# Editing an antibody against a DUF86 protein

A tryptophan sits on a helix of our target, just beyond a loop ending in aspartate and right beside a lysine. That short stretch offers an antibody an aromatic surface and charges of both signs. The target is a DUF86 domain-containing protein from a Methanosarcinales archaeon.

Target sequence: MENDYFRKSVEFLERGKKEYEDGIKERDTIKIREGCEKIFHSFVELSNGILREHGIQLPTNHKERSKVLDTFGLDTTYDWIKERLHDTCYYGEVIDTKWLKKAIDTVEEEINRWRSR

Starting antibody Fv: VH: DVQLQESGPSLVKPSQTLSLTCSVTGDSIFFNSWSWIRKFPGNRLEYMGYVGFEDNTNYNPSLKSRISITRDTSKNQYYLDLNSVTTEDTATYYCANLALDYWGQGTLVTVSA VL: DIVLTQSPATLSVTPGNSVSLSCRASQSVSMDLHWYQQKSHESPRLLIKYISQRESGIPSRFRGRGRGTRFRLSINSVETEDFGMYFCQQDRNGSYTFGGGTKLEIK

A model of the two together, with the target as the first chain:
Amino acid sequence: MENDYFRKSVEFLERGKKEYEDGIKERDTIKIREGCEKIFHSFVELSNGILREHGIQLPTNHKERSKVLDTFGLDTTYDWIKERLHDTCYYGEVIDTKWLKKAIDTVEEEINRWRSR
Amino acid sequence: DVQLQESGPSLVKPSQTLSLTCSVTGDSIFFNSWSWIRKFPGNRLEYMGYVGFEDNTNYNPSLKSRISITRDTSKNQYYLDLNSVTTEDTATYYCANLALDYWGQGTLVTVSA
Amino acid sequence: DIVLTQSPATLSVTPGNSVSLSCRASQSVSMDLHWYQQKSHESPRLLIKYISQRESGIPSRFRGRGRGTRFRLSINSVETEDFGMYFCQQDRNGSYTFGGGTKLEIK
């Protein structure tokens, strides 16, 4: 049975994807940006689940999180996802649906990979 | 599914402005970012810049004093204007999306007197 | 600016043999390294995205590998349709550059 962080990661992903998709359909940039941020947080929760499973103290900032995720080969992926969903979409308001879909798919693929262990 | 098509003059005189249009079909350009790339004789590719949501632009620094990329969402088109061209601007010009996985067929623009 | 250096500039090969093309970045590009093929009179065609992910319809003989600043494109058992130009490209942090290209030609 997966820990609470893995369950939360799926919940954030599902809500974030729906909000993102609704925002595209409605041409509502606030919904799109909020969707991006929730999807980013789904990966943060995934990483919390991995770290907790291995007895590692949860990081309190992005730099520390990237550093500890190196142990799992996820530091580059985390940095890339953060740049696209958090830094660029949510804060930077740069919206490109093809470009964002790749980031969303990557988050979903990683969640599915770790859940199917 | 998404198709891009360049159009514009094939011959431009030095010191003039090179102006090209990219027509996009199969998707709206409203939220996406759209690129111009050129290939010089000798097969060197140069990314020129993009225009995106709310007309935000990102230009290659080597071109920023001469380049303008704009869009018209009602026509689903975006445009390249390159000012003060020289013979060194002779190239095949491509439009493409930001991810560079959809490309137009390219249009050769020759700059000569 | 992130400079991408491709080598060799030209690679001559007999069909059926395998080749490996190199791309080196002047600084890390994270996952943002992609490979394109361009044949004469055609637009560039995306082959490999994000280091190693084949685009839909790309034959399995094309494989991408790499990490950080060092990347390779392998073509196993080169076919006559594979001859042309190959470019690496990066789009890290809004910086978009291409490598100088490798020409793959028949020996």

Residues are numbered sequentially along each chain, without an antibody numbering scheme. Every structure was modelled, and every effect on binding was predicted from those models rather than measured. Each variant was compared with the parent sequence, meaning the best design up to that point.

## Heavy-chain Asn32 to Arg

We began in CDR-H1, where Asn32 lay against target Asp96 and hydrogen-bonded to target Thr97. The edit to Arg was predicted to be deleterious. No reliable pose emerged, so contacts could not explain why.

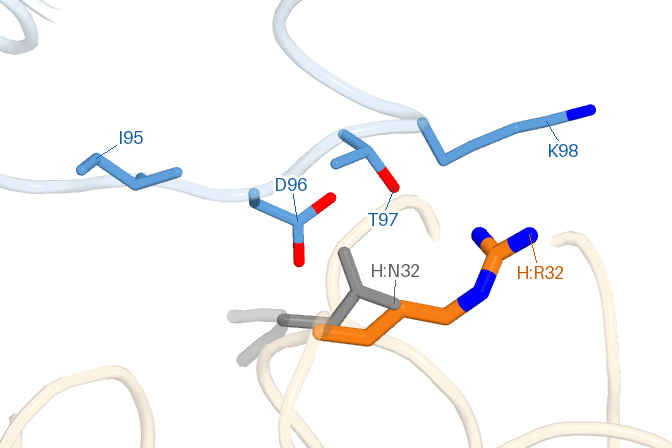
Heavy-chain Asn32 to Arg, laid onto the parent's pose, with the old side chain gray, the new one orange and target Ile95 through Lys98 blue. Only one of the repeated predictions is pictured each time, with dashes for its possible hydrogen bonds; only those that persist from model to model count as bonds in the text.

## Heavy-chain Glu54 to Asn

In CDR-H2, Glu54 sat near another acid, target Glu93. Replacing it with Asn was predicted to be beneficial, and the edit was kept. The amide hydrogen-bonded to that glutamate, and relief of charge repulsion probably helped.

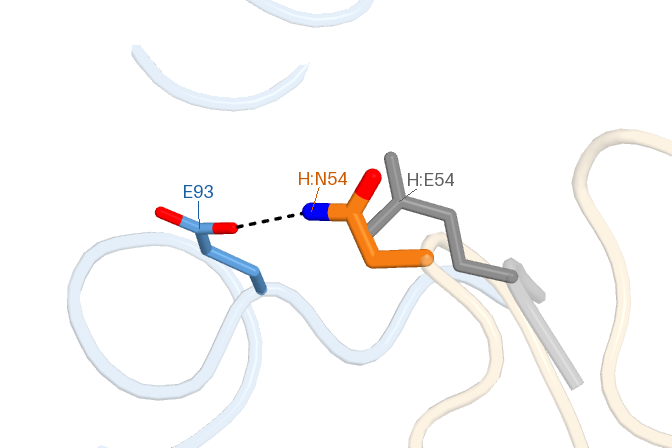
Heavy-chain Glu54 to Asn, with target Glu93.

## Heavy-chain Phe30 to Tyr, Asn32 to Arg, Ser33 to Val and Ala99 to Glu

In the parent sequence, heavy-chain Phe30 and Ala99 had no consistent partners, Asn32 met target Asp96 and Thr97, and Ser33 grazed the target's loop. Together, the edits were predicted to be beneficial, and all were carried forward.

Heavy-chain Tyr30 rested on target Arg27, while Arg32 formed a salt bridge and Val33 a backbone hydrogen bond with target Asp96. In CDR-H3, Glu99 paired with target Arg84, Lys98 and Lys102. Better charge matching was a plausible reason, though no single edit could take the credit, and Arg32 alone had been unfavorable.

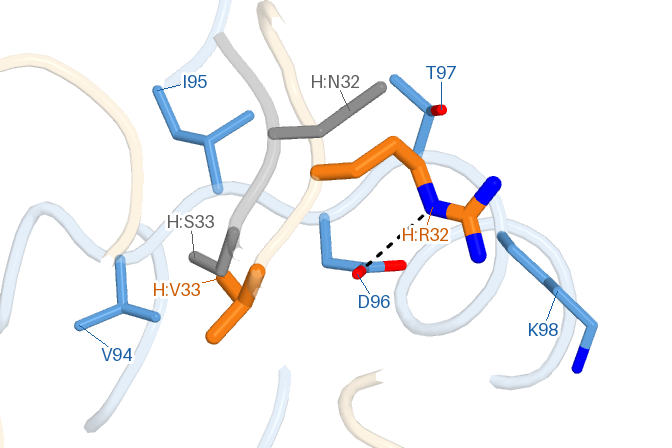
Heavy-chain Asn32 to Arg and Ser33 to Val, with target Val94 through Lys98.

## Heavy-chain Glu99 to Asp

Next came a shorter acid in place of Glu99, which touched target Trp99 as well as that basic cluster. The prediction was neutral, so Glu stayed. Asp still paired with target Lys98 and Lys102, suggesting that charge mattered more than reach.

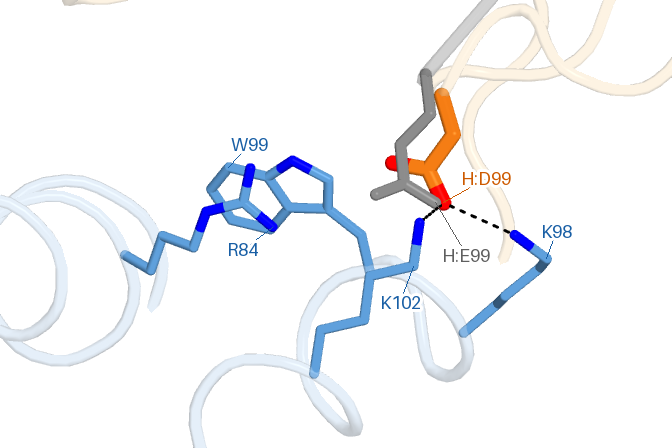
Heavy-chain Glu99 to Asp, with target Arg84, Lys98, Trp99 and Lys102.

## Light-chain Ser30 to Thr

Over in CDR-L1, Ser30 only brushed target Thr76. Thr was predicted to be neutral and was not adopted. It skimmed target Thr76, Asp79 and Trp80, apparently too lightly for an extra methyl group to matter.

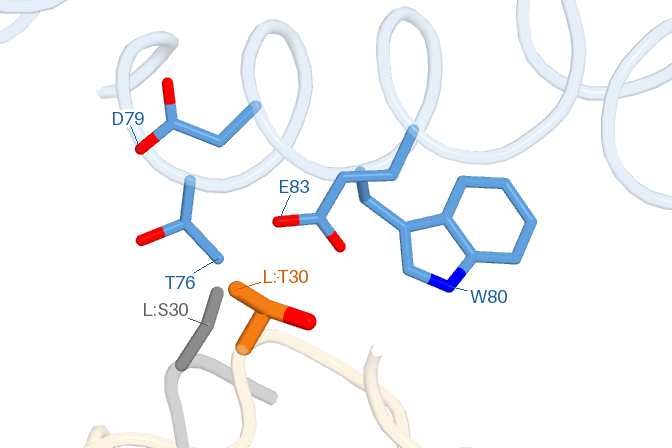
Light-chain Ser30 to Thr, with target Thr76, Asp79, Trp80 and Glu83.

## Heavy-chain Asp101 to Asn

Asp101 in CDR-H3 formed a salt bridge with target Lys98. What about the same shape without the charge? Asn was predicted to be strongly deleterious. The variant had no dependable pose, leaving it unclear whether the acid mattered for that bridge or for the shape of its own loop.

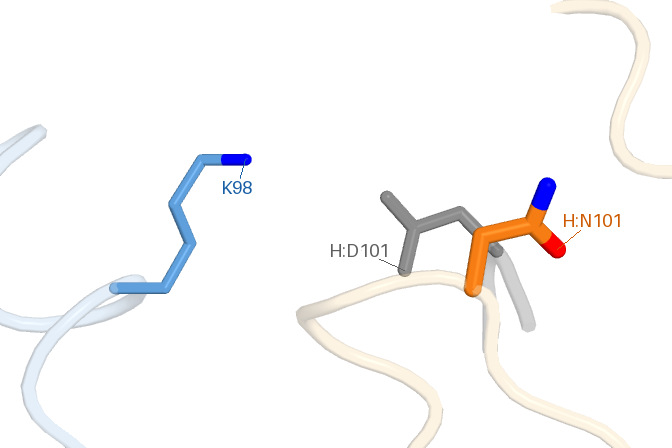
Heavy-chain Asp101 to Asn, with target Lys98.

## Heavy-chain Tyr30 to Asp, Phe31 to Tyr and Arg32 to Tyr; light-chain Met31 to His

Heavy-chain Tyr30 leaned on target Arg27, Phe31 nestled among target Ile24, Ile32 and Ile95, and Arg32 paired with target Asp96. Light-chain Met31 grazed target Thr76. This combination was predicted to be neutral, and the parent sequence stood.

Heavy-chain Asp30 and Tyr31 made polar contacts with target Arg27, and light-chain His31 hydrogen-bonded to target Thr76. These gains may have been offset, since heavy-chain Tyr31 lost some isoleucine contacts and Tyr32 could form no salt bridge.

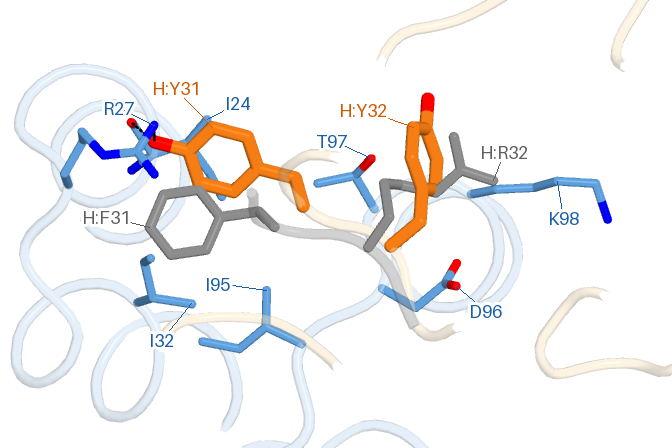
Heavy-chain Phe31 to Tyr and Arg32 to Tyr, with target Ile24, Arg27, Ile32 and Ile95 through Lys98.

## Heavy-chain Arg32 to Gly and Asp101 to Pro; light-chain Ser30 to Ala and Asp32 to Phe

The heavy-chain residues paired with target Asp96 and Lys98, respectively. Light-chain Ser30 was peripheral, while light-chain Asp32 hydrogen-bonded to target Trp80 near target Glu83. The variant was predicted to be strongly deleterious. It could not be placed with confidence; glycine and proline may have disturbed the loops, but the cause was not isolated.

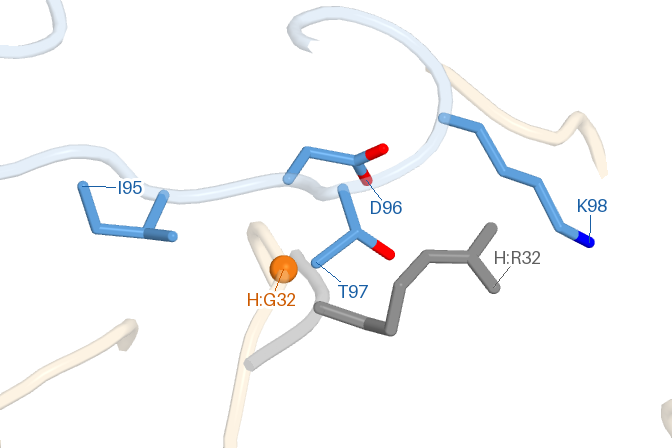
Heavy-chain Arg32 to Gly, with target Ile95 through Lys98.

## Heavy-chain Phe31 to Asp

The Phe31 ring lay against target Ile24, Arg27, Thr29, Ile32 and Ile95. Exchanging it for Asp was predicted to be deleterious. Asp hydrogen-bonded to target Thr97 but gave up the ring's contacts, probably a poor trade beside such a hydrophobic patch.

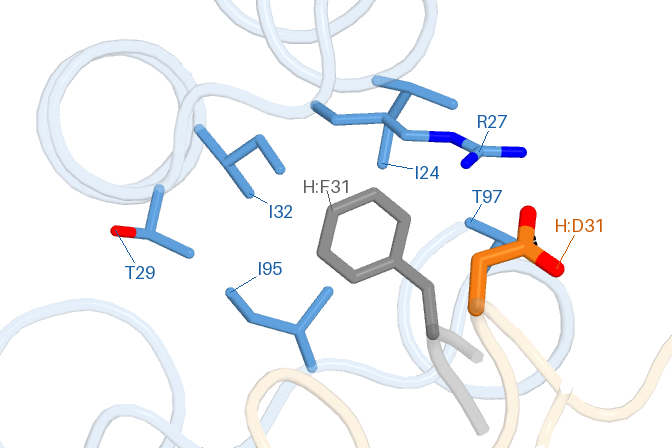
Heavy-chain Phe31 to Asp, with target Ile24, Arg27, Thr29, Ile32, Ile95 and Thr97.

## Light-chain Asp91 to Glu

In CDR-L3, Asp91 scarcely reached target Glu83. Lengthening it to Glu was predicted to be neutral, so Asp remained. Glu gained a salt bridge with target Arg84 and a hydrogen bond to target Trp99, attractive contacts that left the lack of improvement unexplained.

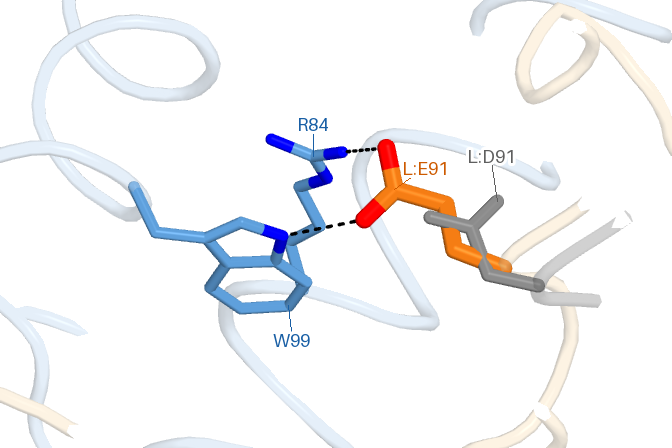
Light-chain Asp91 to Glu, with target Arg84 and Trp99.

## Heavy-chain Glu99 to Val

We returned to the glutamate facing target Arg84, Lys98 and Lys102. Here Val was predicted to be deleterious. It touched target Lys98 and Trp99 but could form no salt bridges. Since Asp had been tolerated, the missing charge was the likely cost.

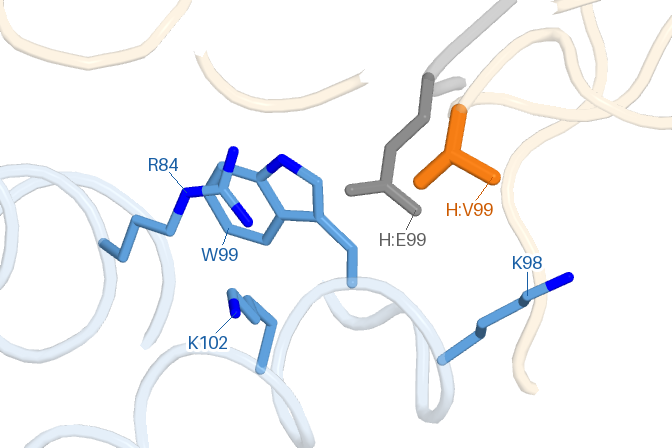
Heavy-chain Glu99 to Val, with target Arg84, Lys98, Trp99 and Lys102.

## Heavy-chain Tyr30 to Trp; light-chain Tyr50 to Lys

Heavy-chain Tyr30 rested on target Arg27. Light-chain Tyr50, in CDR-L2, lay against target Trp80 and hydrogen-bonded to target Arg84. The pair of edits was predicted to be strongly deleterious. Both new residues kept their packing partners, but Lys put a positive charge beside target Arg84 in place of the hydrogen bond. Repulsion was plausible, although neither edit was tested alone.

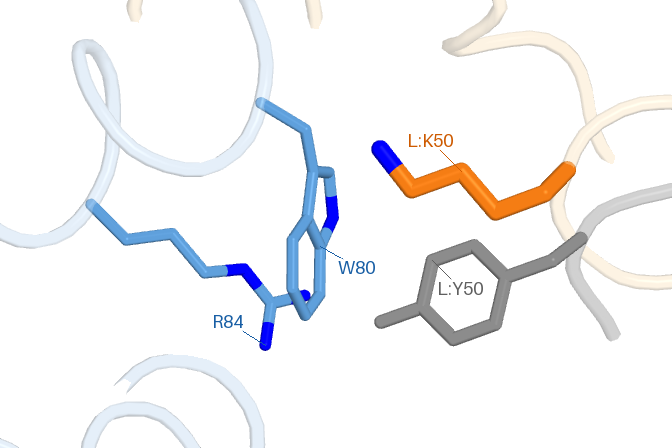
Light-chain Tyr50 to Lys, with target Trp80 and Arg84.

## Heavy-chain Arg32 to Gln

Arg32 bridged to target Asp96 and lay along target Lys98. For Gln, the prediction was deleterious. It touched target Asp96 and hydrogen-bonded to target Thr97, but lost both the salt bridge and the lysine contact, which together may explain the decline.

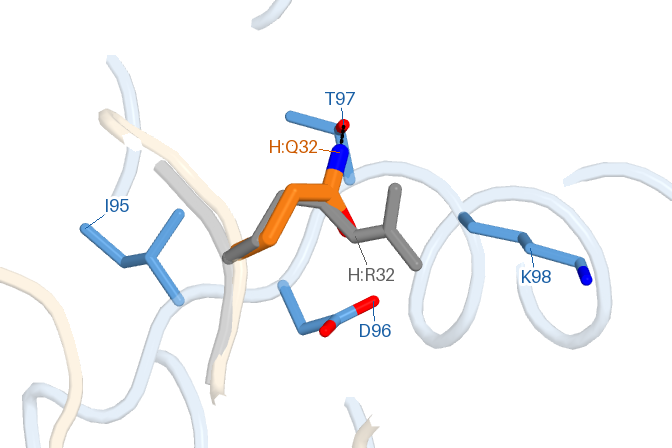
Heavy-chain Arg32 to Gln, with target Ile95 through Lys98.

## Light-chain Arg92 to Lys and Gly94 to Met

In CDR-L3, Arg92 brushed target Asp79 and Glu83, and the Gly94 backbone hydrogen-bonded to the latter. These edits were predicted to be beneficial, and both entered the parent sequence. Light-chain Lys92 made little contact, while Met94 reached target Trp99. Added hydrophobic contact may have helped, though the contributions were not separated.

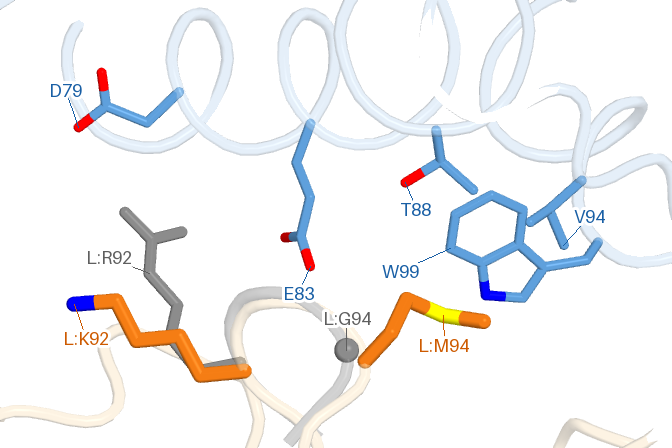
Light-chain Gly94 to Met and Arg92 to Lys, with target Asp79, Glu83, Thr88, Val94 and Trp99.

## Heavy-chain Tyr30 to Asp, Asn56 to Tyr and Glu99 to Trp; light-chain Met94 to Leu

Heavy-chain Tyr30 touched target Arg27, Asn56 in CDR-H2 hydrogen-bonded to the target backbone at Gly92 and Glu93, and Glu99 paired with target Lys98. Light-chain Met94 met target Trp99. The set was predicted to be deleterious.

Heavy-chain Asp30 paired with target Arg27, and the other new side chains settled around target Val94 and Trp99. That packing perhaps failed to repay the lost hydrogen bonds and CDR-H3 charge.

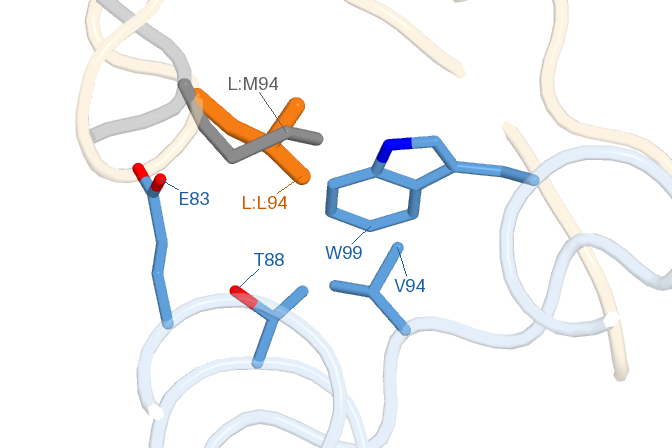
Light-chain Met94 to Leu, with target Glu83, Thr88, Val94 and Trp99.

## Heavy-chain Arg32 to Leu

Arg32 still lay against target Asp96 and Lys98, forming a salt bridge with the aspartate. Leu was predicted to be neutral, and Arg stayed. Leu preserved contact with both residues without any charge. Set beside the Gln result, this suggested that packing across the pair could suffice.

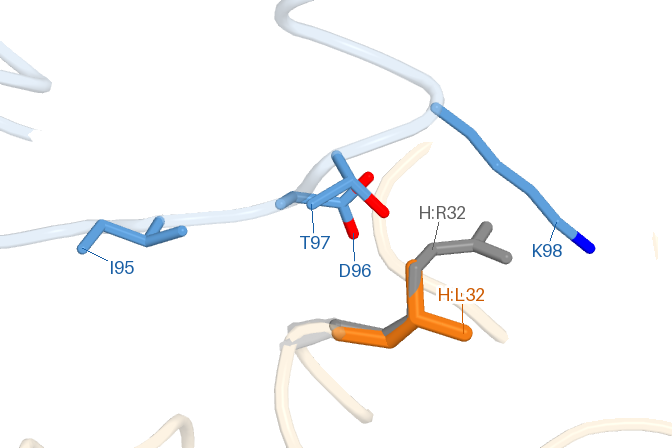
Heavy-chain Arg32 to Leu, with target Ile95 through Lys98.

## Heavy-chain Phe53 to Ala

In CDR-H2, Phe53 rested on target Thr29. Trimming it to Ala was predicted to be beneficial, and the edit was kept. Ala merely grazed target Ile95, but heavy-chain Asn54 now hydrogen-bonded to target Thr29, and heavy-chain Phe31 gained packing against target Thr97. Removing bulk may have let these neighbors settle, even as heavy-chain Glu99 and Asp101 lost their bridges to target Lys98.

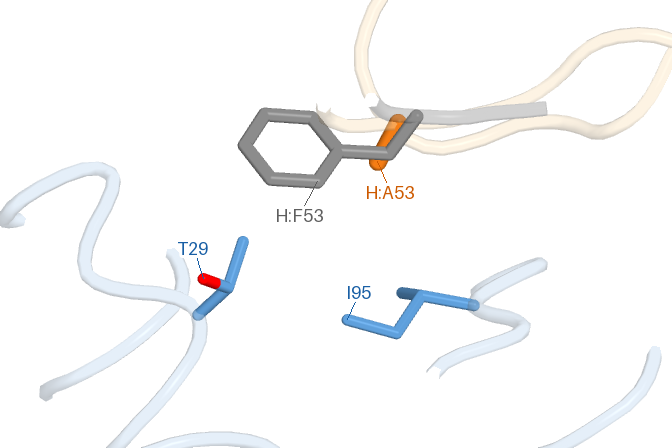
Heavy-chain Phe53 to Ala, with target Thr29 and Ile95.

## The accumulated edits

That variant was the best overall, predicted to be far better than the start, with a confidently modelled interface. Its heavy-chain edits were Phe30 to Tyr, Asn32 to Arg, Ser33 to Val, Phe53 to Ala, Glu54 to Asn and Ala99 to Glu. Its light-chain edits were Arg92 to Lys and Gly94 to Met.

Final sequence: VH: DVQLQESGPSLVKPSQTLSLTCSVTGDSIYFRVWSWIRKFPGNRLEYMGYVGANDNTNYNPSLKSRISITRDTSKNQYYLDLNSVTTEDTATYYCANLELDYWGQGTLVTVSA VL: DIVLTQSPATLSVTPGNSVSLSCRASQSVSMDLHWYQQKSHESPRLLIKYISQRESGIPSRFRGRGRGTRFRLSINSVETEDFGMYFCQQDKNMSYTFGGGTKLEIK

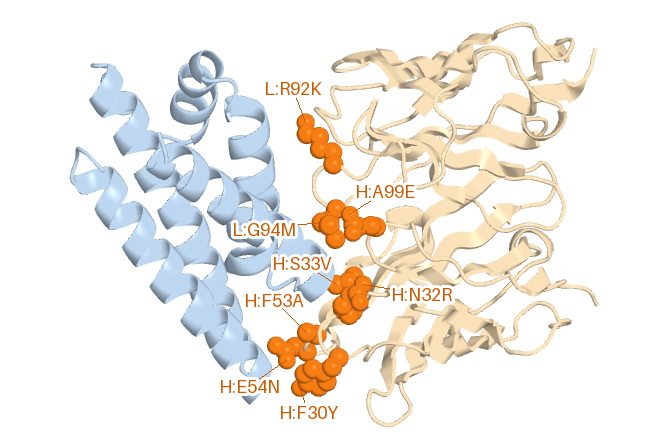
The final complex, with the target pale blue, the antibody pale orange and side chains that differ from the start as orange spheres.

So what did this target want? In the heavy chain, the predictions favored an aromatic ring at position 31 against the target's isoleucine patch, and a side chain at 32, such as Arg or Leu, spanning target Asp96 and Lys98. They favored a small residue at heavy-chain 53, a neutral amide at 54, an acid at 99 facing the target's lysines, and Asp retained at 101, although its salt bridge came and went. Heavy-chain Leu98, never edited, lay against target Trp99 at both start and finish.

In the light chain, the predictions favored keeping Tyr50 beside target Arg84 and combining Lys92 with Met94, which finally rested on target Thr88. Both lessons came from paired edits.

The predictions argued against acids at heavy-chain 31 or 54, against removing those at heavy-chain 99 or 101 and, less certainly, against a positive charge at light-chain 50.